Student: The target is sporulation protein YqfC from an Oscillospiraceae bacterium: MKKRMGKRAVSARKSKKEQLSGLLDIPLDMVADVPHITMNDNRELSIENYKSIEVYEPVRICLRCKTYCIVITGNRLEINAITDEEILIHGDINSLSFL

The starting design is a 94-residue minibinder: MSNKKKRKKIKKKIRKLLRSLKQLFKFFMKLFFELMDKIEKGDATEEELKRIIEHMIMLFRAMLKLMFRIEKLVKKGGLGEELFELFEEVFGED

The predicted pose of the binder on its target:
Amino acid sequence: MKKRMGKRAVSARKSKKEQLSGLLDIPLDMVADVPHITMNDNRELSIENYKSIEVYEPVRICLRCKTYCIVITGNRLEINAITDEEILIHGDINSLSFL
Amino acid sequence: MSNKKKRKKIKKKIRKLLRSLKQLFKFFMKLFFELMDKIEKGDATEEELKRIIEHMIMLFRAMLKLMFRIEKLVKKGGLGEELFELFEEVFGED
């Protein structure tokens, strides 16, 4: 569970947090385990909350996430940093697709 | 929270990174066997061989970054004695 700033317990309401996010217009990634994508220009891409790396090639990287794959295409793509929660990719980024 | 719970959480992170490492290693070995086959047959261009080798180097660099991150988590969790067991657990999966 992504800890919300208003520290509350809990969890029996996994679905409840998603419902409240929709009603209150709260970013879903703060209440659910969904990918959070940040780009800096077309050269750097950060993806949080991925599950696994499905393809890793200089022109194509595919990340499995909870409900879809994120496919990144471009040139000279490479992981700059990686943790259990985040992958930072750099290169010449041409497209993102969600499959 | 207790040290036991903290260590369990860090172990889970290490397992995830080890699974990523294993997958990149599988991609690396697939390219290695492709490279060896093309060399044996002698029908690949210099450019094709260079492309495969550059892709293998890219994979190796990613694997190194994973290894460094795993080492940091092992230190953070005090899990040095358990690392080999975790490695065998993940790499023994199929």

Where do they meet?

Tutor: The binder's first two helices lie against the target's strands and loops, from Tyr50 to Pro58 and from Leu77 to Asp84. All structures and binding outcomes here are computed, not measured.

Student: If binder Gln23 were mutated to Ala, would binding suffer?

Tutor: Yes, predicted binding would suffer badly. Gln23, in helix 1, hydrogen-bonds to the backbone of target Ile53, which Ala hardly reaches. Binder Ser20 picks up a bond to that backbone, but binder Lys16 and Leu17 lose contacts with target Asp84 and Thr83, so the cost may extend beyond one bond.

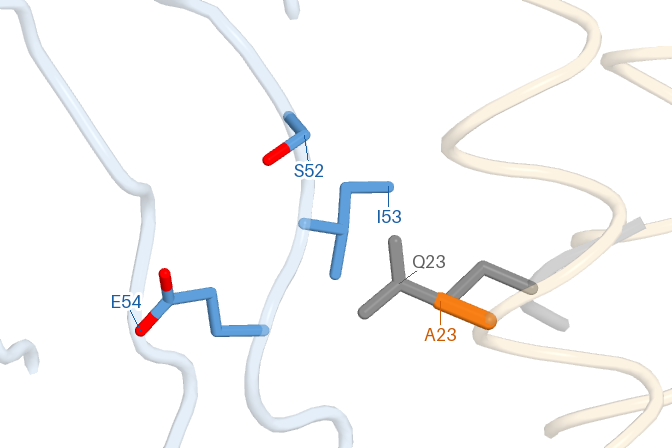
Gln23 to Ala, with the old side chain gray, the new one orange, and target Ser52, Ile53 and Glu54 blue. These views use one predicted model apiece and draw its polar contacts as dashes; a bond that most other predictions lack is treated as absent in the text.

Student: Suppose Leu59 to Tyr and Ala62 to Gly were introduced into the binder. What would happen?

Tutor: Binding is predicted to weaken greatly. Both original residues, in helix 2, rest against target Tyr56. Tyr59 keeps that contact and adds a hydrogen bond to its backbone, while Gly62 only grazes it. The bulkier ring may fit poorly, or glycine may loosen the helix.

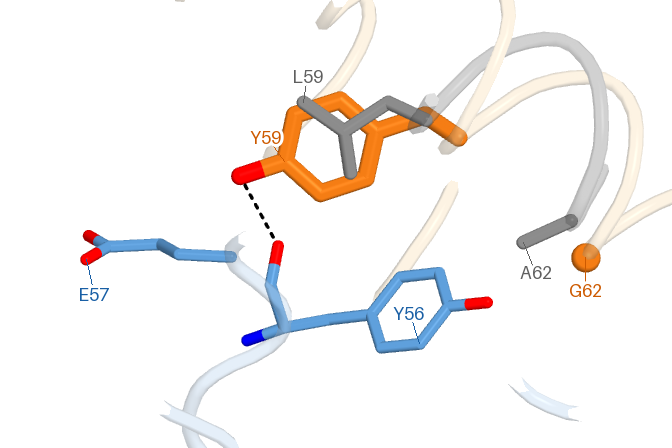
Leu59 to Tyr and Ala62 to Gly, with target Tyr56 and Glu57.

Student: Predict the consequence of Leu59 to Ala with Lys65 to Leu for target engagement.

Tutor: Much weaker engagement is expected. Ala59 nearly loses target Tyr56. Lys65 hydrogen-bonds to the backbone of target Ile79 and touches Asn80, whereas Leu only leans on Ile79. Either loss could matter.

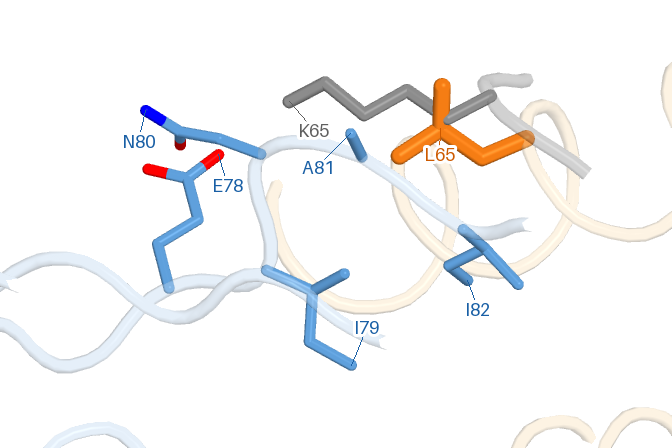
Lys65 to Leu, with target Glu78 through Ile82.

Student: How do Leu59 to Asp and Arg61 to Phe alter the interaction?

Tutor: The predicted interaction is greatly diminished. The binder has no reliable placement, so its new contacts are unknown. Plausibly, it is costly both to put a charge against target Tyr56 and to remove Arg61's salt bridge to target Glu78.

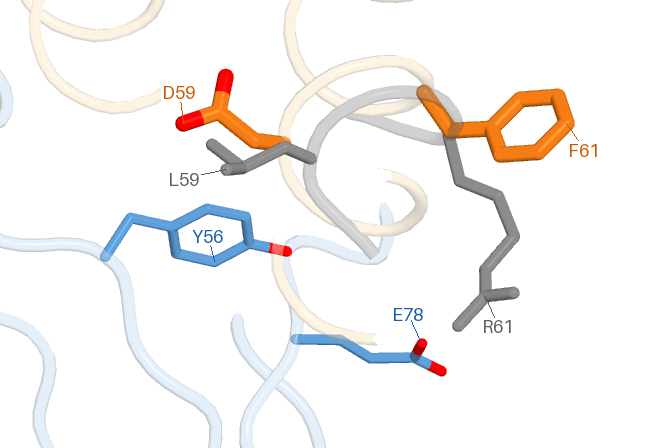
Leu59 to Asp and Arg61 to Phe, with target Tyr56 and Glu78.

Student: If His55 were mutated to Lys, would binding suffer?

Tutor: Yes, modelled binding would fall sharply. His55 hydrogen-bonds to the backbone of target Tyr56 and sits against Glu57 and Pro58. Lys keeps only Pro58, suggesting that a flexible chain cannot replace the compact, hydrogen-bonding ring.

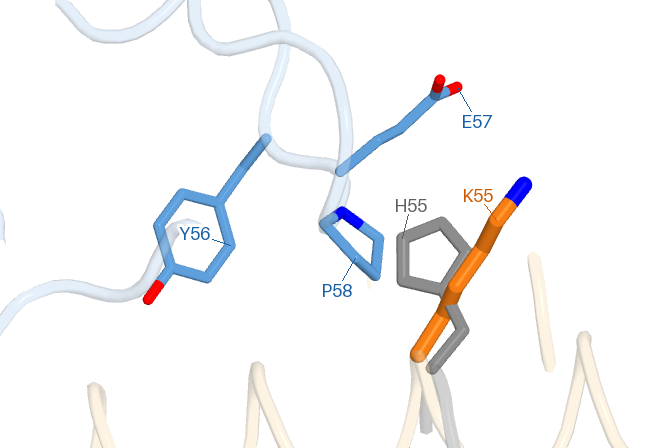
His55 to Lys, with target Tyr56, Glu57 and Pro58.

Student: Suppose Ala62 to Ile were introduced. What would happen to binding?

Tutor: It is expected to weaken severely, and no dependable bound arrangement emerges. Ala62's methyl group meets target Tyr56, probably with too little room for a larger, branched side chain.

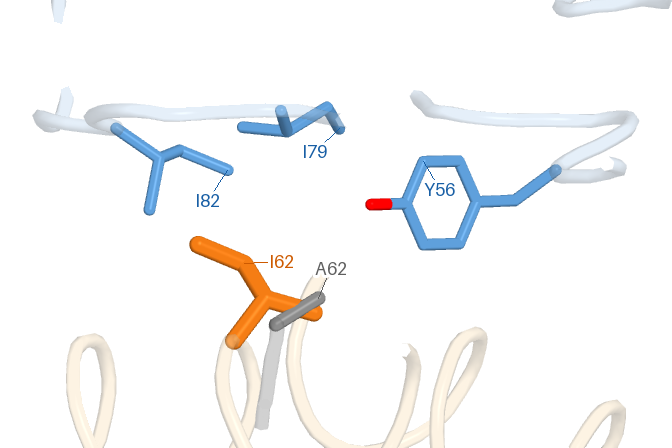
Ala62 to Ile, with target Tyr56, Ile79 and Ile82.

Student: Predict the consequence of Leu59 to Phe.

Tutor: Much weaker engagement is predicted. Phe still contacts target Tyr56, but binder Phe27 no longer does. Being hydrophobic seems insufficient here, and leucine's shape may be what lets its neighbours fit around that tyrosine.

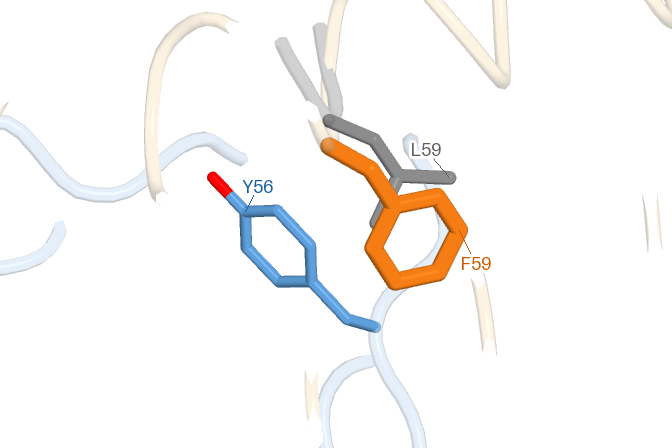
Leu59 to Phe, with target Tyr56.

Student: How does Arg61 to Gln alter the interaction?

Tutor: The computed interaction is greatly diminished, with no trustworthy placement of the binder. Shorter, neutral Gln cannot form Arg's salt bridge with target Glu78. As the only mutation in this variant, it points to that charge pair as an anchor.

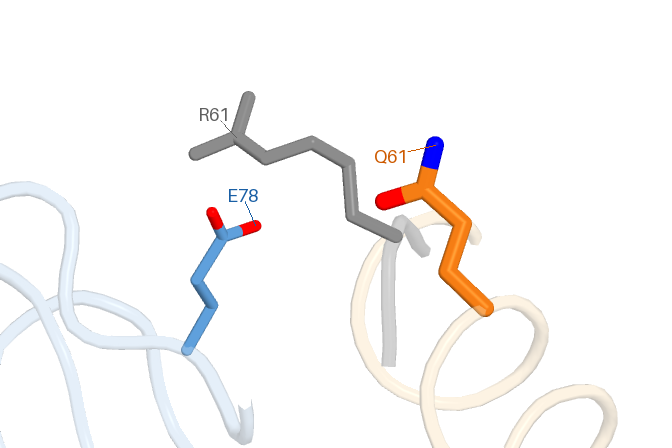
Arg61 to Gln, with target Glu78.

Student: If Leu17 to Phe and Phe27 to Tyr were made together, would binding suffer?

Tutor: No, predicted binding would hold steady. Phe17 trades target Thr83 for Ile82 and keeps Asp84, while Tyr27 gives up packing against target Glu54 and Tyr56. Binder Lys13 gains salt bridges to target Asp84 and Glu85, perhaps offsetting the hydrogen bonds that binder Gln23 and Lys65 lose. The starting design remains the parent sequence.

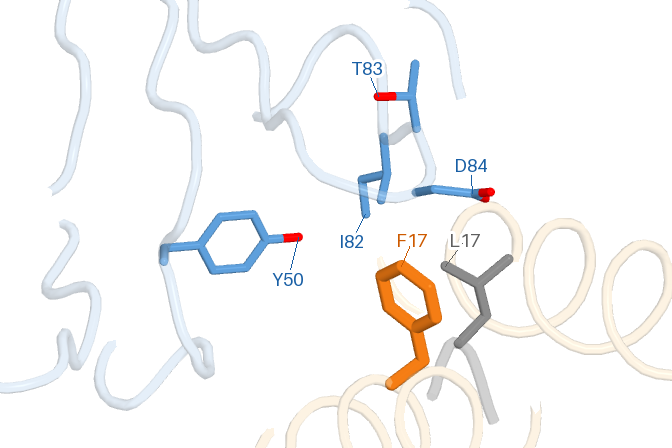
Leu17 to Phe, with target Tyr50, Ile82, Thr83 and Asp84.

Student: Suppose Lys16 to Glu were introduced. What then?

Tutor: Little change in binding is expected. Lys16's hydrogen bonds to the backbones of target Tyr50 and Asp84 give way to a salt bridge with target Lys51. That looks like an even trade, and the mutation is not kept.

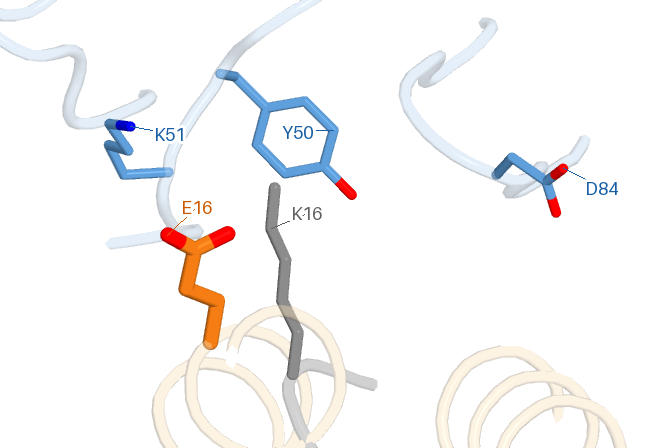
Lys16 to Glu, with target Tyr50, Lys51 and Asp84.

Student: Predict the consequence of Met58 to Asn for engagement.

Tutor: Modelled engagement is far weaker. Met58 spans target Tyr56, Glu57, Pro58 and Glu78, joining both stretches of the site. Asn reaches only Glu78, and its hydrogen bond there apparently cannot repay the lost packing.

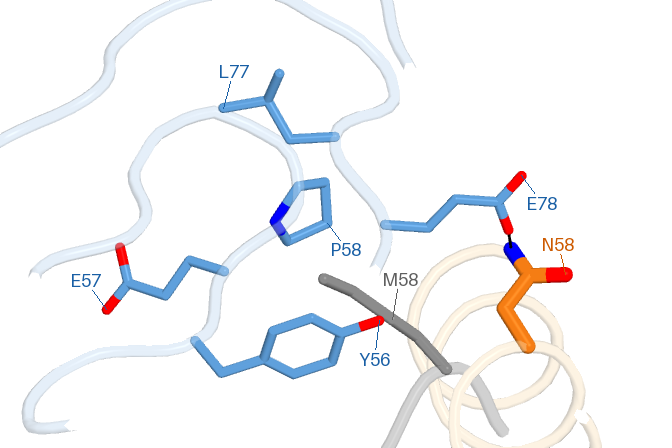
Met58 to Asn, with target Tyr56, Glu57, Pro58, Leu77 and Glu78.

Student: How does His55 to Ile alter the interaction?

Tutor: The predicted interaction is severely diminished, and the complex is too uncertain to read contacts from. Ile's side chain cannot hydrogen-bond to the backbone of target Tyr56. The Lys variant also lacks that bond, which suggests it matters.

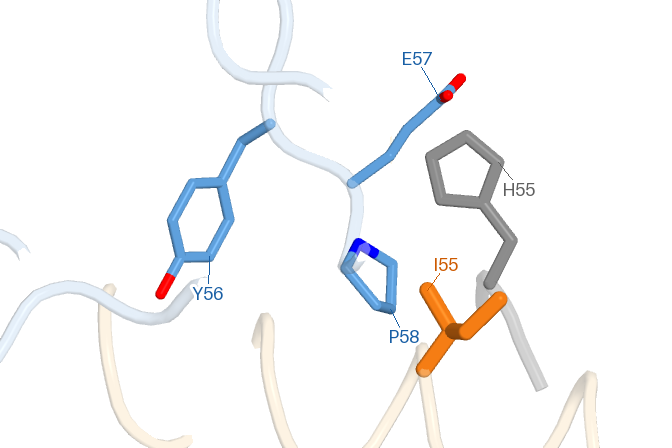
His55 to Ile, with target Tyr56, Glu57 and Pro58.

Student: If Leu66 to Val and Lys76 to Glu were made, would binding suffer?

Tutor: No, predicted binding would actually improve. Val66 touches target Ile82 just as Leu does, and binder position 76 has no lasting target contact either way. The contacts don't explain the gain, and neither mutation can be credited alone. Both enter the parent sequence.

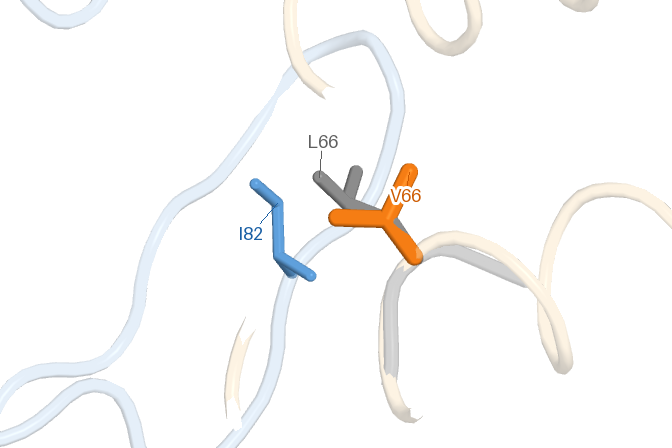
Leu66 to Val, with target Ile82.

Student: Suppose Leu17 to Val and Phe27 to Ile were introduced into that parent sequence. What would happen?

Tutor: Binding is predicted to weaken greatly. Val17 keeps target Asp84 but loses Thr83. Phe27 covers target Glu54, Val55 and Tyr56 in this parent, whereas Ile only brushes that strand. Binder Lys16 also lets go of target Tyr50. Both new residues branch close to the backbone and reach less far, so either could unseat helix 1.

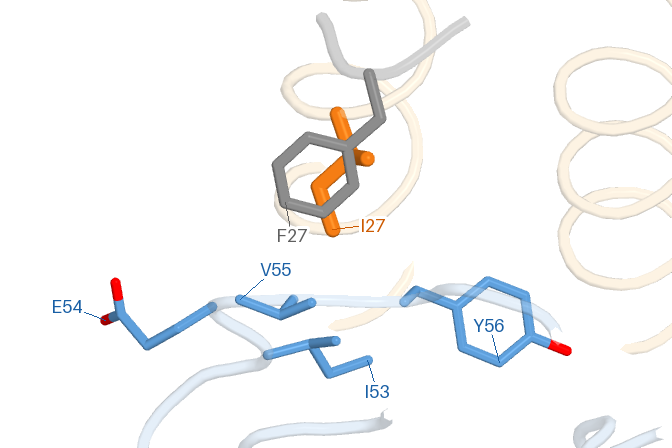
Phe27 to Ile, with target Ile53 through Tyr56.

Student: Predict the consequence of Arg69 to Glu.

Tutor: Stronger engagement is expected, and this variant becomes the parent sequence. Arg and Glu both lie against target Thr83, so the contacts offer no explanation. Glu might ease repulsion among the binder's many positive charges, but that is conjecture.

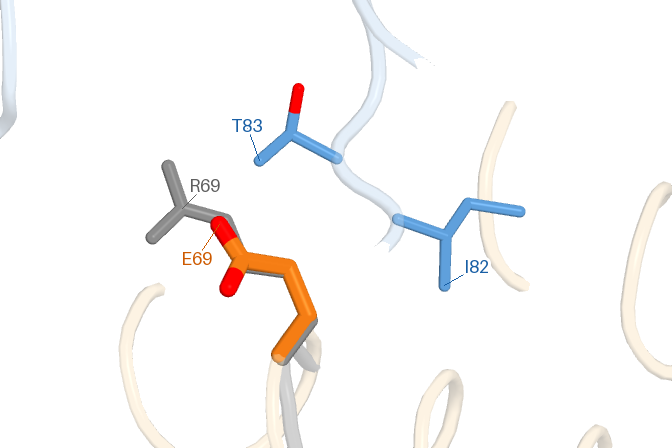
Arg69 to Glu, with the old binder laid onto the new pose beside target Ile82 and Thr83.

Student: How do Phe27 to Met and Leu86 to Met alter the interaction?

Tutor: They leave the predicted interaction essentially unaltered, and neither is kept. Met27 retains target Glu54 and exchanges Val55 and Tyr56 for Ile53, so a flexible hydrophobic chain may stand in for the ring. Binder position 86, in helix 3, makes no persistent target contact before or after.

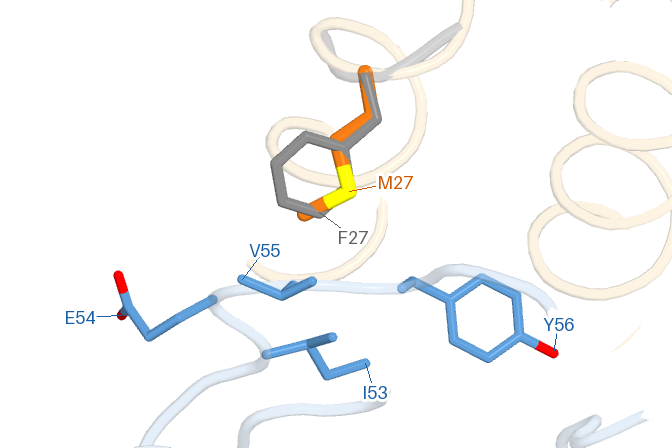
Phe27 to Met, with target Ile53 through Tyr56.

Student: Which design comes out best overall?

Tutor: The one carrying Leu66 to Val, Arg69 to Glu and Lys76 to Glu. It is predicted to bind far better than the start, with a confidently modelled interface. Its sequence is: MSNKKKRKKIKKKIRKLLRSLKQLFKFFMKLFFELMDKIEKGDATEEELKRIIEHMIMLFRAMLKVMFEIEKLVKEGGLGEELFELFEEVFGED

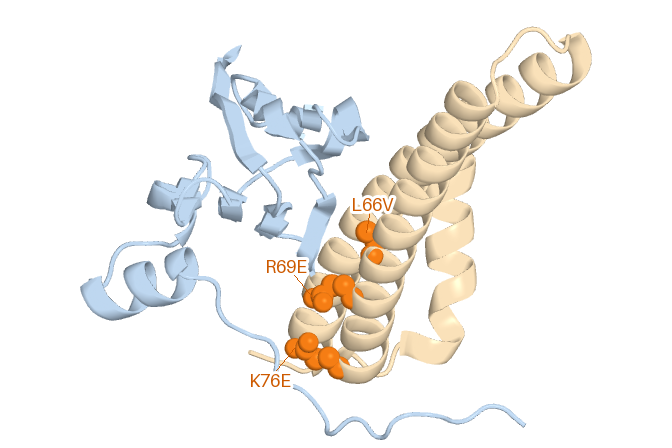
The final complex, with the target pale blue, the binder pale orange, and binder Val66, Glu69 and Glu76 as orange spheres.

Student: What does this target want from a binder?

Tutor: The predictions favor a close fit of helix 2 around target Tyr56 and Glu78. That means His55 for a hydrogen bond to the target backbone, long Met58 for broad packing, Leu59 and small Ala62 against the tyrosine, and positive Arg61 for the salt bridge. They argue against Lys or Ile at 55, a short polar residue at 58, aromatic rings at 59, a neutral residue at 61 and bulk at 62.

On helix 1, they favor Gln23 over Ala, although its hydrogen bond is absent from the best design. Position 16 accepts Lys or Glu. Phe17 with Tyr27 is tolerated, as is Met27 with Met86, but Val17 with Ile27 is best avoided. The predicted gains come further along helix 2, from Val66 together with Glu76 and from Glu69, with the central residues left intact.